Nanobody design against a RelE/ParE family toxin

The surface covered by this nanobody was mostly helical, with a short stretch of strand at one edge, and it mixed acidic side chains with aromatic and aliphatic ones. It belonged to a type II toxin-antitoxin system RelE/ParE family toxin from Nitrobacteraceae. All structures and outcomes here came from computer prediction, with nothing measured at the bench.

Target sequence: MQLRYSRYVRSDLDTIWDTIAPHGVFTADAWLDKIEARFAQLLQFPYSAPIHSEIAANARALVVERWLVIYSVTSDSVDIIRVVDGARDLSRLDLPTD

Starting nanobody: QVKLEESGGGSVQTGGSLRLTCAASGRTSSIRSTGWFRQAPGKEREFVSGIQKILGLTGYADSVKGRFTISRDNAKNTVDLQMNSLKPEDTAIYYCAAGRRYSSDWEESDFVYWGQGTQVTVSS

Predicted complex (target, then binder):
């Protein structure tokens, strides 16, 4: 079982860092560390977060305080799709075409 | 708050190999991209290779693809550059650099921490 990341995840994580860093660089680093640690947790417990079919078929969303880690599980991977603010309109998210 | 130290430089003949190591200390959790840059005498500093912390992306300059391999050891907080089939044009000072963001284009401006550099000399 391996982690895979959509093409949006790097930009999502940088956006989160950029949002927090004006209020404290150490706070921004700490939150990204927390979010990134949850990716490893999903390898261990891939079905621990509920299905959110309103986002996409077989999509799951893990809550990390104010953020959502949107992911899916295949036979050999946990695919991290997006990392977004939980207040965002999830019906408008760009998703990978594949 | 991040200190980078390069090691493993030296002199080698054409066709030889060297392994560079970049050791990071301090607030290393804030490093999301690590790269190797090099500067030959009289030339601008150029990107050689880079690696991202958790996204698995690696990058290589066209001039080193197939000859150099970058790898990361999270437990030791090190990033290694294995340099094989070395050529005289690889002669340069090699710098380790680190950034707090997941840069996709390996732009020098995204790297905010820099080591002092290690000399690599490849003789004919």
């Amino acid at each position: 079982m391996q982690l895979r990341y959509s093409r949006y995840v790097r930009s999502d994580l940088d956006t989160i860092w950029d949002t927090i860093a004006p209020h404290g660089v150490f706070t921004a680093d700490a939150w990204l560390d927390k979010i990134e640690a949850r990716f490893a947790q999903l390898l261990q417990f891939p079905y621990s977060a509920p299905i959110h079919s309103e986002i996409a078929a077989n999509a799951r969303a893990l809550v990390v305080e104010r953020w959502l880690v949107i992911y899916s599980v295949t036979s050999d991977s946990v695919d991290i799709i997006r990392v977004v603010d939980g207040a965002r309109d999830l019906s408008r998210l760009d998703l990978p075409t594949d | 708050q991040v200190k980078l130290e390069e090691s493993g430089g030296g002199s080698v003949q054409t066709g030889g190999s060297l392994r560079l190591t970049c050791a990071a200390s301090g607030r290393t959790s804030s490093i999301r991209s690590t790269g190797w840059f090099r500067q030959a005498p009289g030339k601008e500093r150029e990107f050689v290779s880079g690696i991202q912390k958790i996204l698995g992306l690696t990058g290589y300059a066209d001039s080193v693809k197939g000859r150099f391999t970058i790898s990361r050891d999270n437990a030791k907080n090190t990033v290694d550059l294995q340099m094989n089939s070395l050529k005289p044009e690889d002669t340069a000072i090699y710098y380790c650099a680190a950034g707090r963001r997941y840069s996709s284009d390996w732009e020098e401006s995204d790297f905010v921490y820099w080591g002092q550099g290690t000399q690599v000399t490849v003789s004919s």

Numbering ran sequentially along each chain, without an antibody scheme. Each design was made from and compared with the template, the best nanobody up to that point. Mutations were always in the binder, and target residues are marked as such.

The first design was R100G+Y102L+S103T, all in CDR3. R100 had lain against target W17 and V25 and paired with target D29. Y102 had touched target R10, L13, D14 and E36, while S103 only grazed target R10. The change was predicted to weaken binding. No reliable complex emerged, perhaps because two large contact residues had shrunk at once.

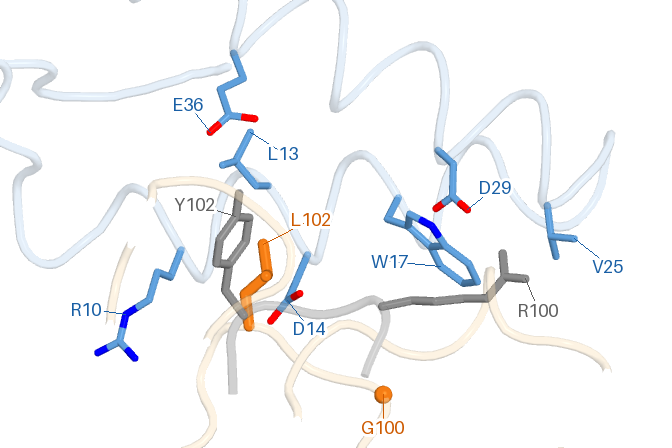
Y102L and R100G near target L13, W17, D29 and E36, with old side chains in gray, new ones in orange and target residues in blue. Here and below, any dashes link polar atoms that lie close in one sampled model; the text counts only contacts that most of the models share.

In I54L+R101K+S103P, the CDR2 residue I54 had rested on target E36 and F39, R101 had formed salt bridges with target D14 and D18, and S103 had little contact. This set was predicted to strengthen binding and became the template. L54 reached target Y5, R10 and F39, with a backbone hydrogen bond to R10. K101 kept the bridge to target D18 and lay against target D14 and W17, while P103 made no lasting contact. Binder Q52 and L57 also engaged target R10 as L55 and S104 stopped packing on it, so a reseated CDR2 may have helped.

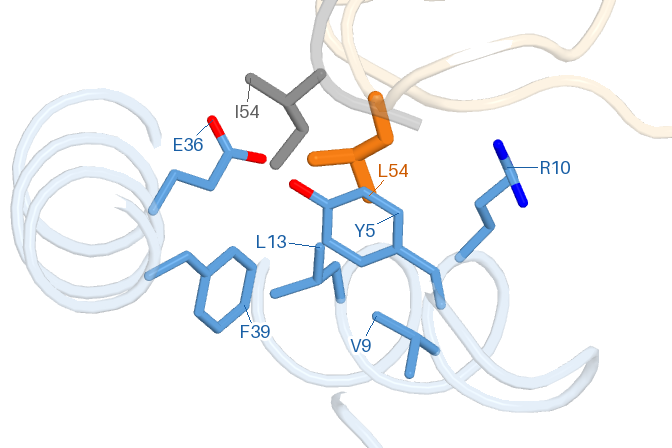
I54L among target Y5, R10, E36 and F39.

L55I+R100K altered L55, whose backbone hydrogen-bonded to target R10, and R100, which spanned target W17, V25 and D29. The pair was predicted to diminish binding. The model could not place the nanobody with confidence, so contacts offered no explanation, though preserving charge and hydrophobicity had evidently not sufficed.

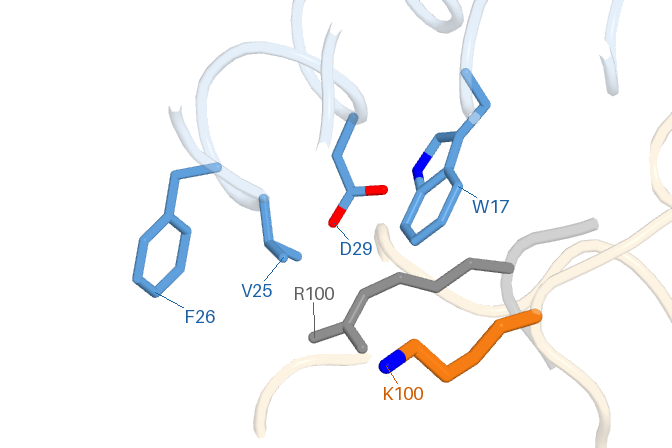
R100K beside target W17, V25 and D29.

R32F+Y102L replaced Y102 along with R32 of CDR1, which had bridged target D29, D33 and E36 and leaned on target L32. Binding was predicted to weaken sharply, and the pose was uncertain. Phenylalanine cannot pair with carboxylates, and leucine lacks the hydroxyl that tyrosine offered target E36, so either loss could have mattered.

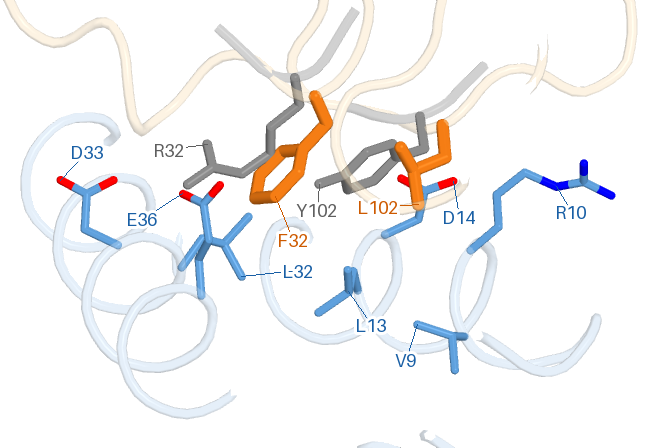
Y102L and R32F with target L13, L32, D33 and E36.

Next came S30N+R32Y+K101N. S30 had touched target D29, R32 had faced the three acids, and K101 had paired with target D18. Together the mutations were predicted to diminish binding greatly. No dependable pose resulted, plausibly because two positive charges had been withdrawn from an acidic surface.

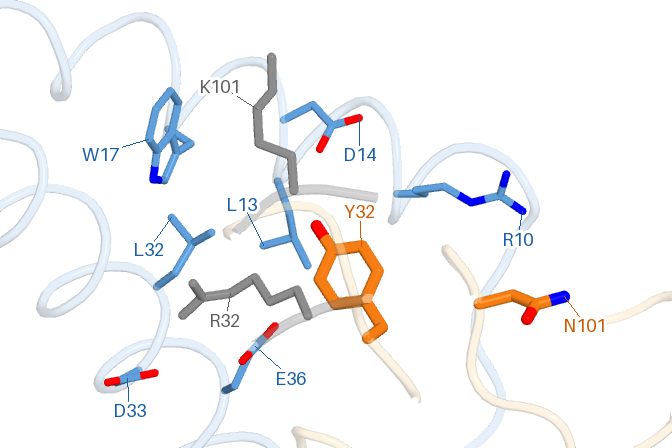
R32Y and K101N near target D14, W17, D33 and E36.

Q52L+L55F+E107K changed two residues that hydrogen-bonded to target R10, Q52 and L55, the latter through its backbone. E107 had no regular contact. The combination was predicted to boost binding and was carried forward as the template. F55 spread over target Y5, V9 and R10, whereas L52 only brushed R10 and K107 stayed clear. Binder L54 traded packing on target R10 for target E36, and Y102 gained a backbone hydrogen bond to target R10. The ring's broad nonpolar contact was a likely contributor, although the altered charge at 107 could also have counted.

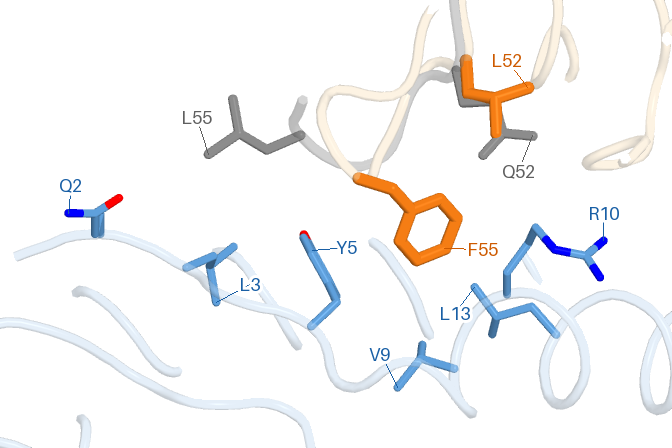
L55F and Q52L beside target Y5, V9 and R10.

F55Y+R100N+Y102S involved all three of the patches held by these residues: F55 on target Y5, V9 and R10, R100 on target W17, V25 and D29, and Y102 on target R10, L13, D14 and E36. It was predicted to weaken binding severely. With no credible complex to inspect, the shortened CDR3 side chains were a plausible cause, and the added hydroxyl could not be judged separately.

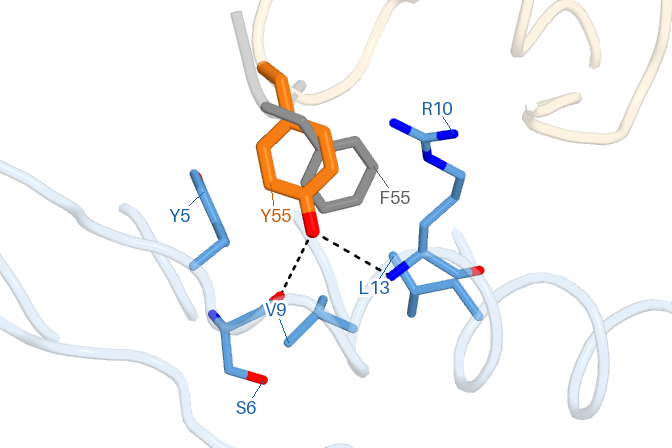
F55Y near target Y5, V9 and R10.

Before K53R+F55V+S104R, K53 had paired with target E36, F55 had covered target Y5, V9 and R10, and S104 had skimmed R10. The prediction was for much weaker binding. R53 paired with target D33 instead, V55 hardly reached target Y5, and R104 only grazed target R7, R10 and S11. Binder S29, S30 and R100 also lost contacts with target D33 or D29, suggesting that the whole nanobody had shifted.

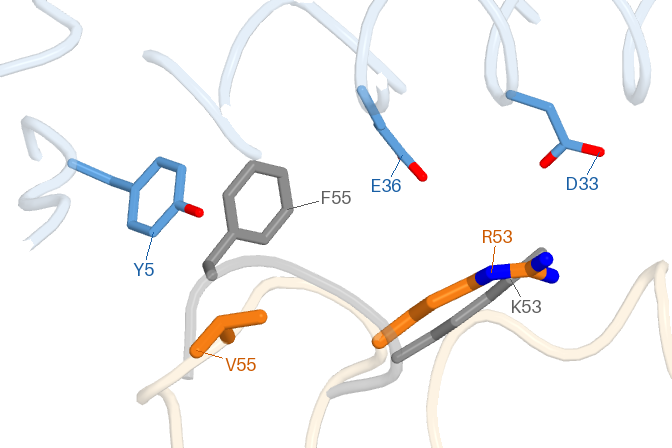
F55V and K53R with target Y5, D33 and E36, the old binder laid onto the new pose.

F55Y+K101V+Y102A changed the ring on target Y5 and V9, the lysine paired with target D18, and the tyrosine reaching target L13 and E36. These mutations were predicted to diminish binding heavily and left the pose unresolved. Valine and alanine were probably too short and nonpolar to maintain the CDR3 contacts.

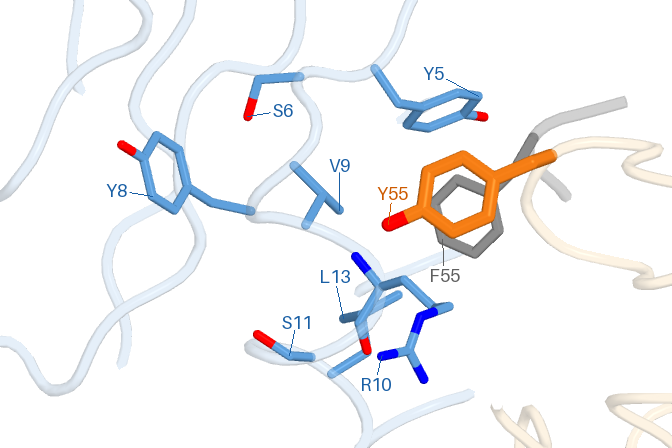
F55Y near target Y5, V9 and R10, the variant laid onto the earlier design's pose.

S33A+G56D concerned two binder positions with no steady hold on the target. It was predicted to weaken binding. Neither new residue made stable contact either, so the contacts did not explain the result. Altered loop shape or added negative charge might have been responsible.

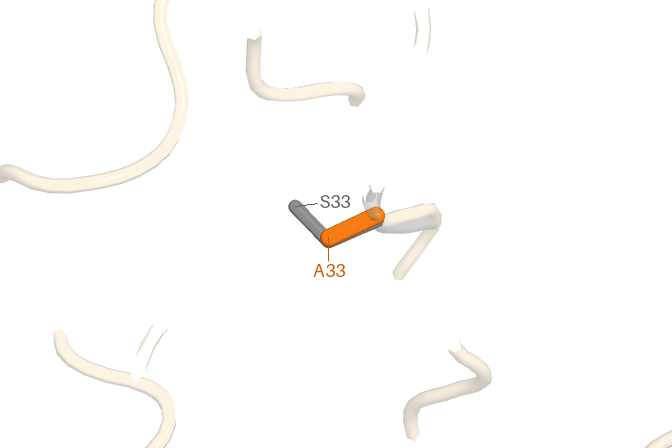
S33A, with no target residue close enough to be drawn.

In L52I+R100K+Y102F, L52 had brushed target R10, R100 had paired with target D29, and Y102 had hydrogen-bonded to target E36. Binding was predicted to diminish steeply. I52 remained peripheral, and K100 kept the salt bridge but no longer packed on target D29. F102 retained its place on target R10, L13 and D14 without the bond to target E36. Binder S29 and K53 also let go of target D33 and E36, so the polar network seemed to have loosened broadly.

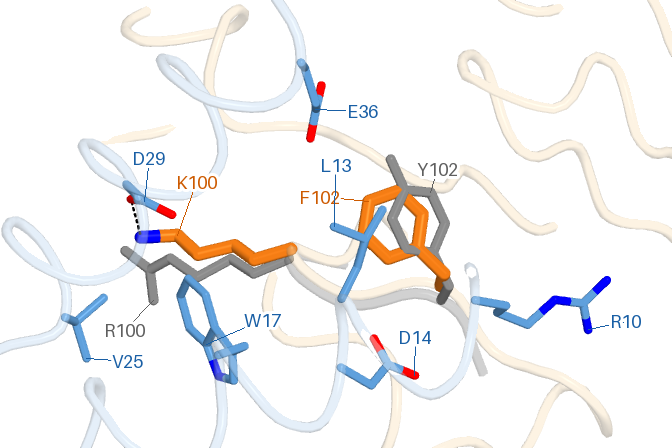
Y102F and R100K among target L13, W17, D29 and E36.

S30D+Y102F paired the same tyrosine mutation with one at S30, which had rested on target D29. This design was predicted to weaken binding. D30 put a negative charge near target D29 and D33, F102 again lacked the bond to target E36, and binder R100 stopped packing on target D29. Repulsion and the missing hydroxyl were both reasonable explanations.

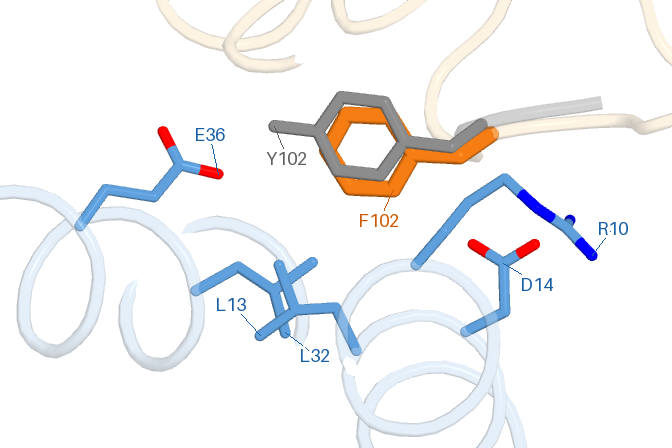
Y102F near target R10, L13, D14 and E36.

R27Q+K53E+K101Y replaced one basic residue in each CDR, the partners of target D29, E36 and D18 respectively. The result was a large predicted weakening of binding, with no trustworthy pose. Removing three positive charges and adding an acid probably spoiled the electrostatic match.

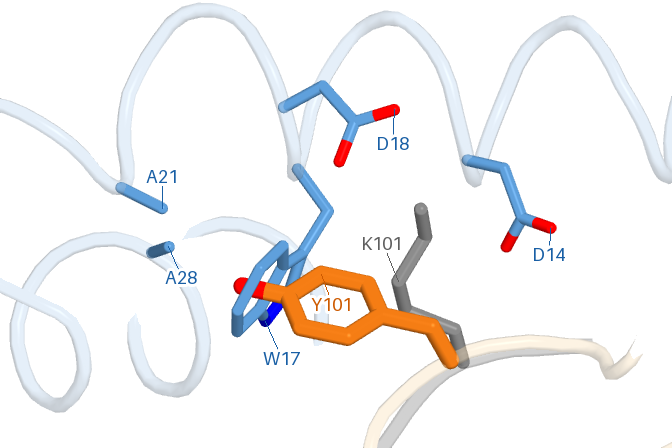
K101Y near target D14, W17 and D18, the variant laid onto the earlier design's pose.

L52E+F55I+S104Y changed F55, on target Y5, V9 and R10, and two residues at the fringe of target R10. It was predicted to diminish binding substantially. E52 and Y104 stayed at that fringe, and I55 kept only target Y5. Binder L54 moved from target E36 and F39 to target R10 and L13, and Y102 lost its backbone bond to target R10. The smaller, branched residue at 55 may have let CDR2 slip.

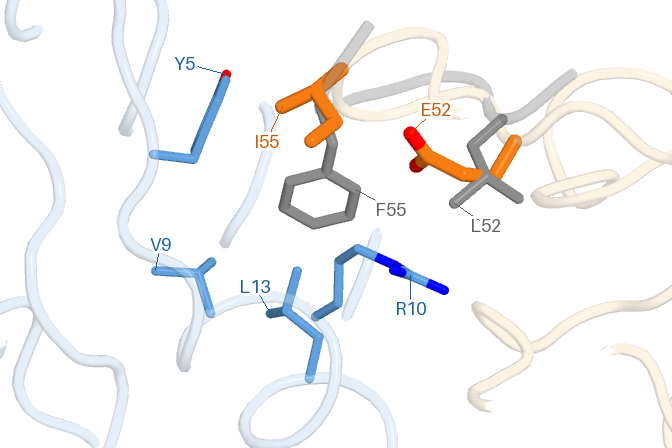
F55I and L52E beside target Y5, V9, R10 and L13.

With K53Q+S104N, the original side chains had bridged to target E36 and lightly touched target R10, respectively. Binding was predicted to weaken. Q53 found no steady partner, while N104 was as marginal as the serine, which made the lost salt bridge the likelier cause.

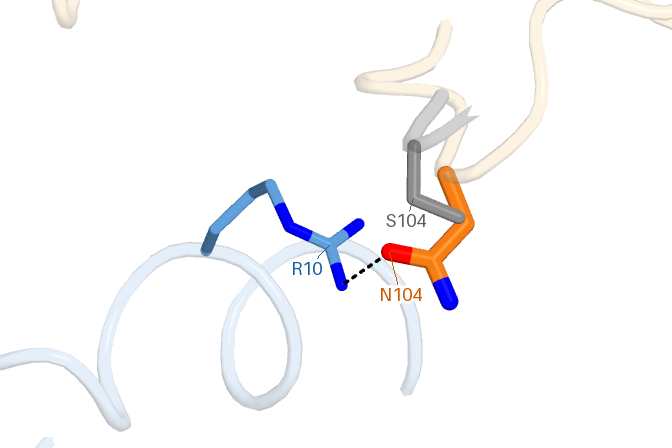
S104N next to target R10.

K101M+S104Y altered that same serine and K101, which had lain on target D14 and W17 and paired with target D18. The pair was predicted to weaken binding markedly. M101 preserved the packing but not the salt bridge, and both Y104 and binder L52 packed on target R10. The lysine's charge thus appeared to matter beyond its shape, although a cost from the bulky tyrosine could not be excluded.

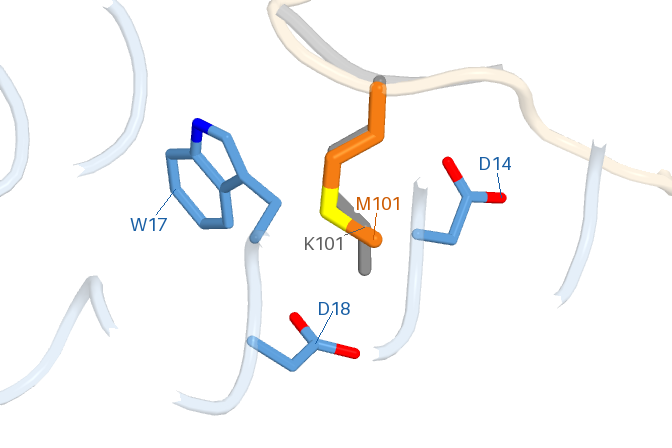
K101M with target D14, W17 and D18.

F55L+Y102W exchanged the rings that had sat on target Y5 and V9 and on target L13 and E36. A large drop in binding was predicted, and the nanobody had no well-defined placement. Tryptophan may have been too large for the tyrosine's site, or unable to reproduce its hydrogen bond.

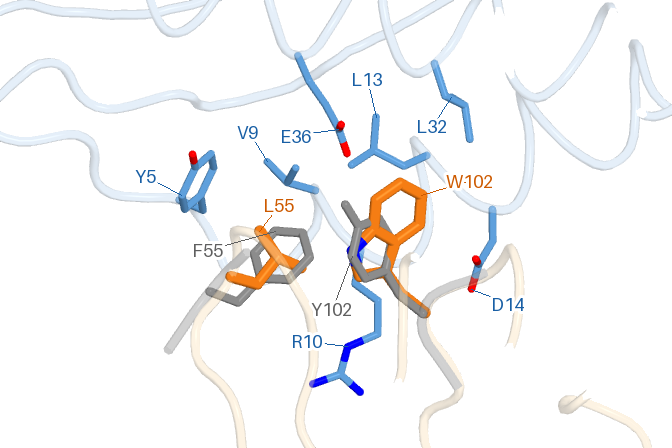
Y102W and F55L near target Y5, V9, L13 and E36.

S29K+F55L combined the same change over target Y5, V9 and R10 with one at S29, which had hydrogen-bonded to target D33. It was predicted to diminish binding. K29 lay against target D33 without forming a salt bridge, L55 missed target V9, and binder R100 lost its packing on target D29. The extra positive charge apparently did not compensate.

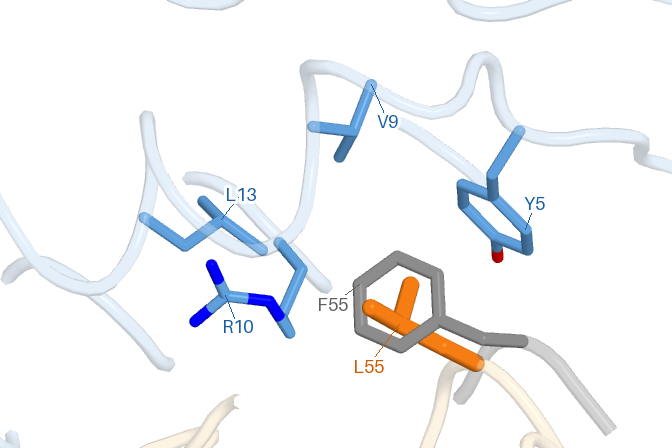
F55L beside target Y5, V9 and R10.

S33Q+S104T changed S33, which had no consistent contact, and S104, at the edge of target R10. These mutations were predicted to boost binding, and the design became the template. Q33 still made no stable contact, but T104 packed on target R10 and binder Y102 regained packing on target E36. Threonine's extra methyl group may have filled a small gap, though an indirect effect of Q33 was possible.

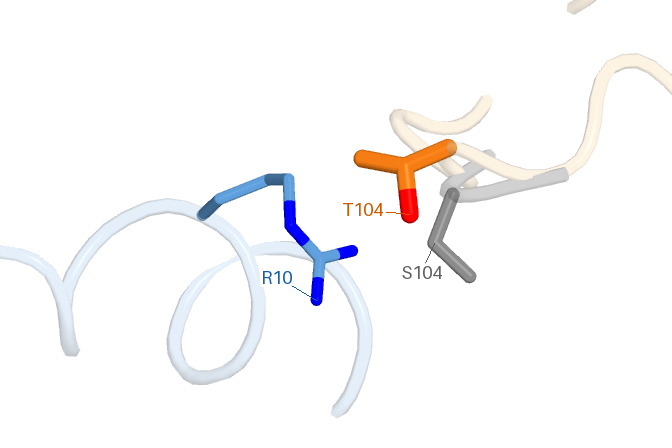
S104T next to target R10.

That design was the best overall, carrying S33Q+Q52L+I54L+L55F+R101K+S103P+S104T+E107K. It was predicted to bind far more strongly than the starting nanobody, with moderate confidence in the modelled interface.

Final nanobody: QVKLEESGGGSVQTGGSLRLTCAASGRTSSIRQTGWFRQAPGKEREFVSGILKLFGLTGYADSVKGRFTISRDNAKNTVDLQMNSLKPEDTAIYYCAAGRKYPTDWKESDFVYWGQGTQVTVSS

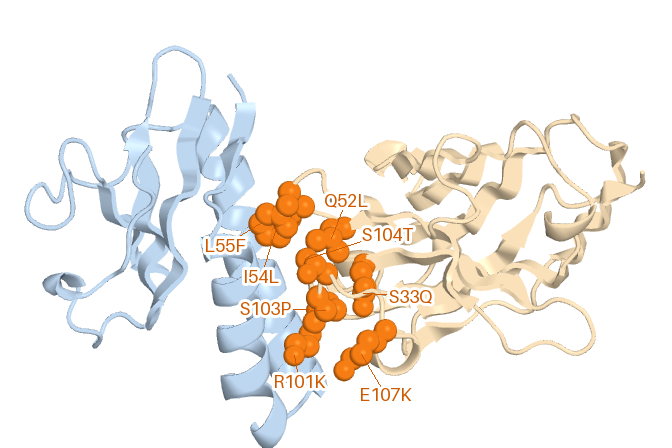
The whole final complex, with the target in pale blue, the binder in pale orange and side chains that differ from the start as orange spheres.

Since mutations always came in groups, the preferences at single positions were inferences. The predictions favored positive charge opposite the target's acids: binder R27, R32, K53 and R100 facing target D29, D33 and E36, and K101 facing target D18. The long side chains at 100 and 101 also covered target W17. Small, neutral serines at 29 and 30 suited the approach to target D33 and D29.

For packing, the predictions favored leucine at binder position 54 against target Y5 and F39, phenylalanine at 55 across target Y5, V9 and R10, and a compact threonine at 104. At 102 they favored tyrosine, with its ring on target R10 and L13 and its hydroxyl available to target E36. They argued against removing the basic residues, placing an acid near target D29 and D33, shrinking residue 55 or enlarging residue 104 much further, and every design that replaced R32, R100 or Y102 was predicted to weaken binding.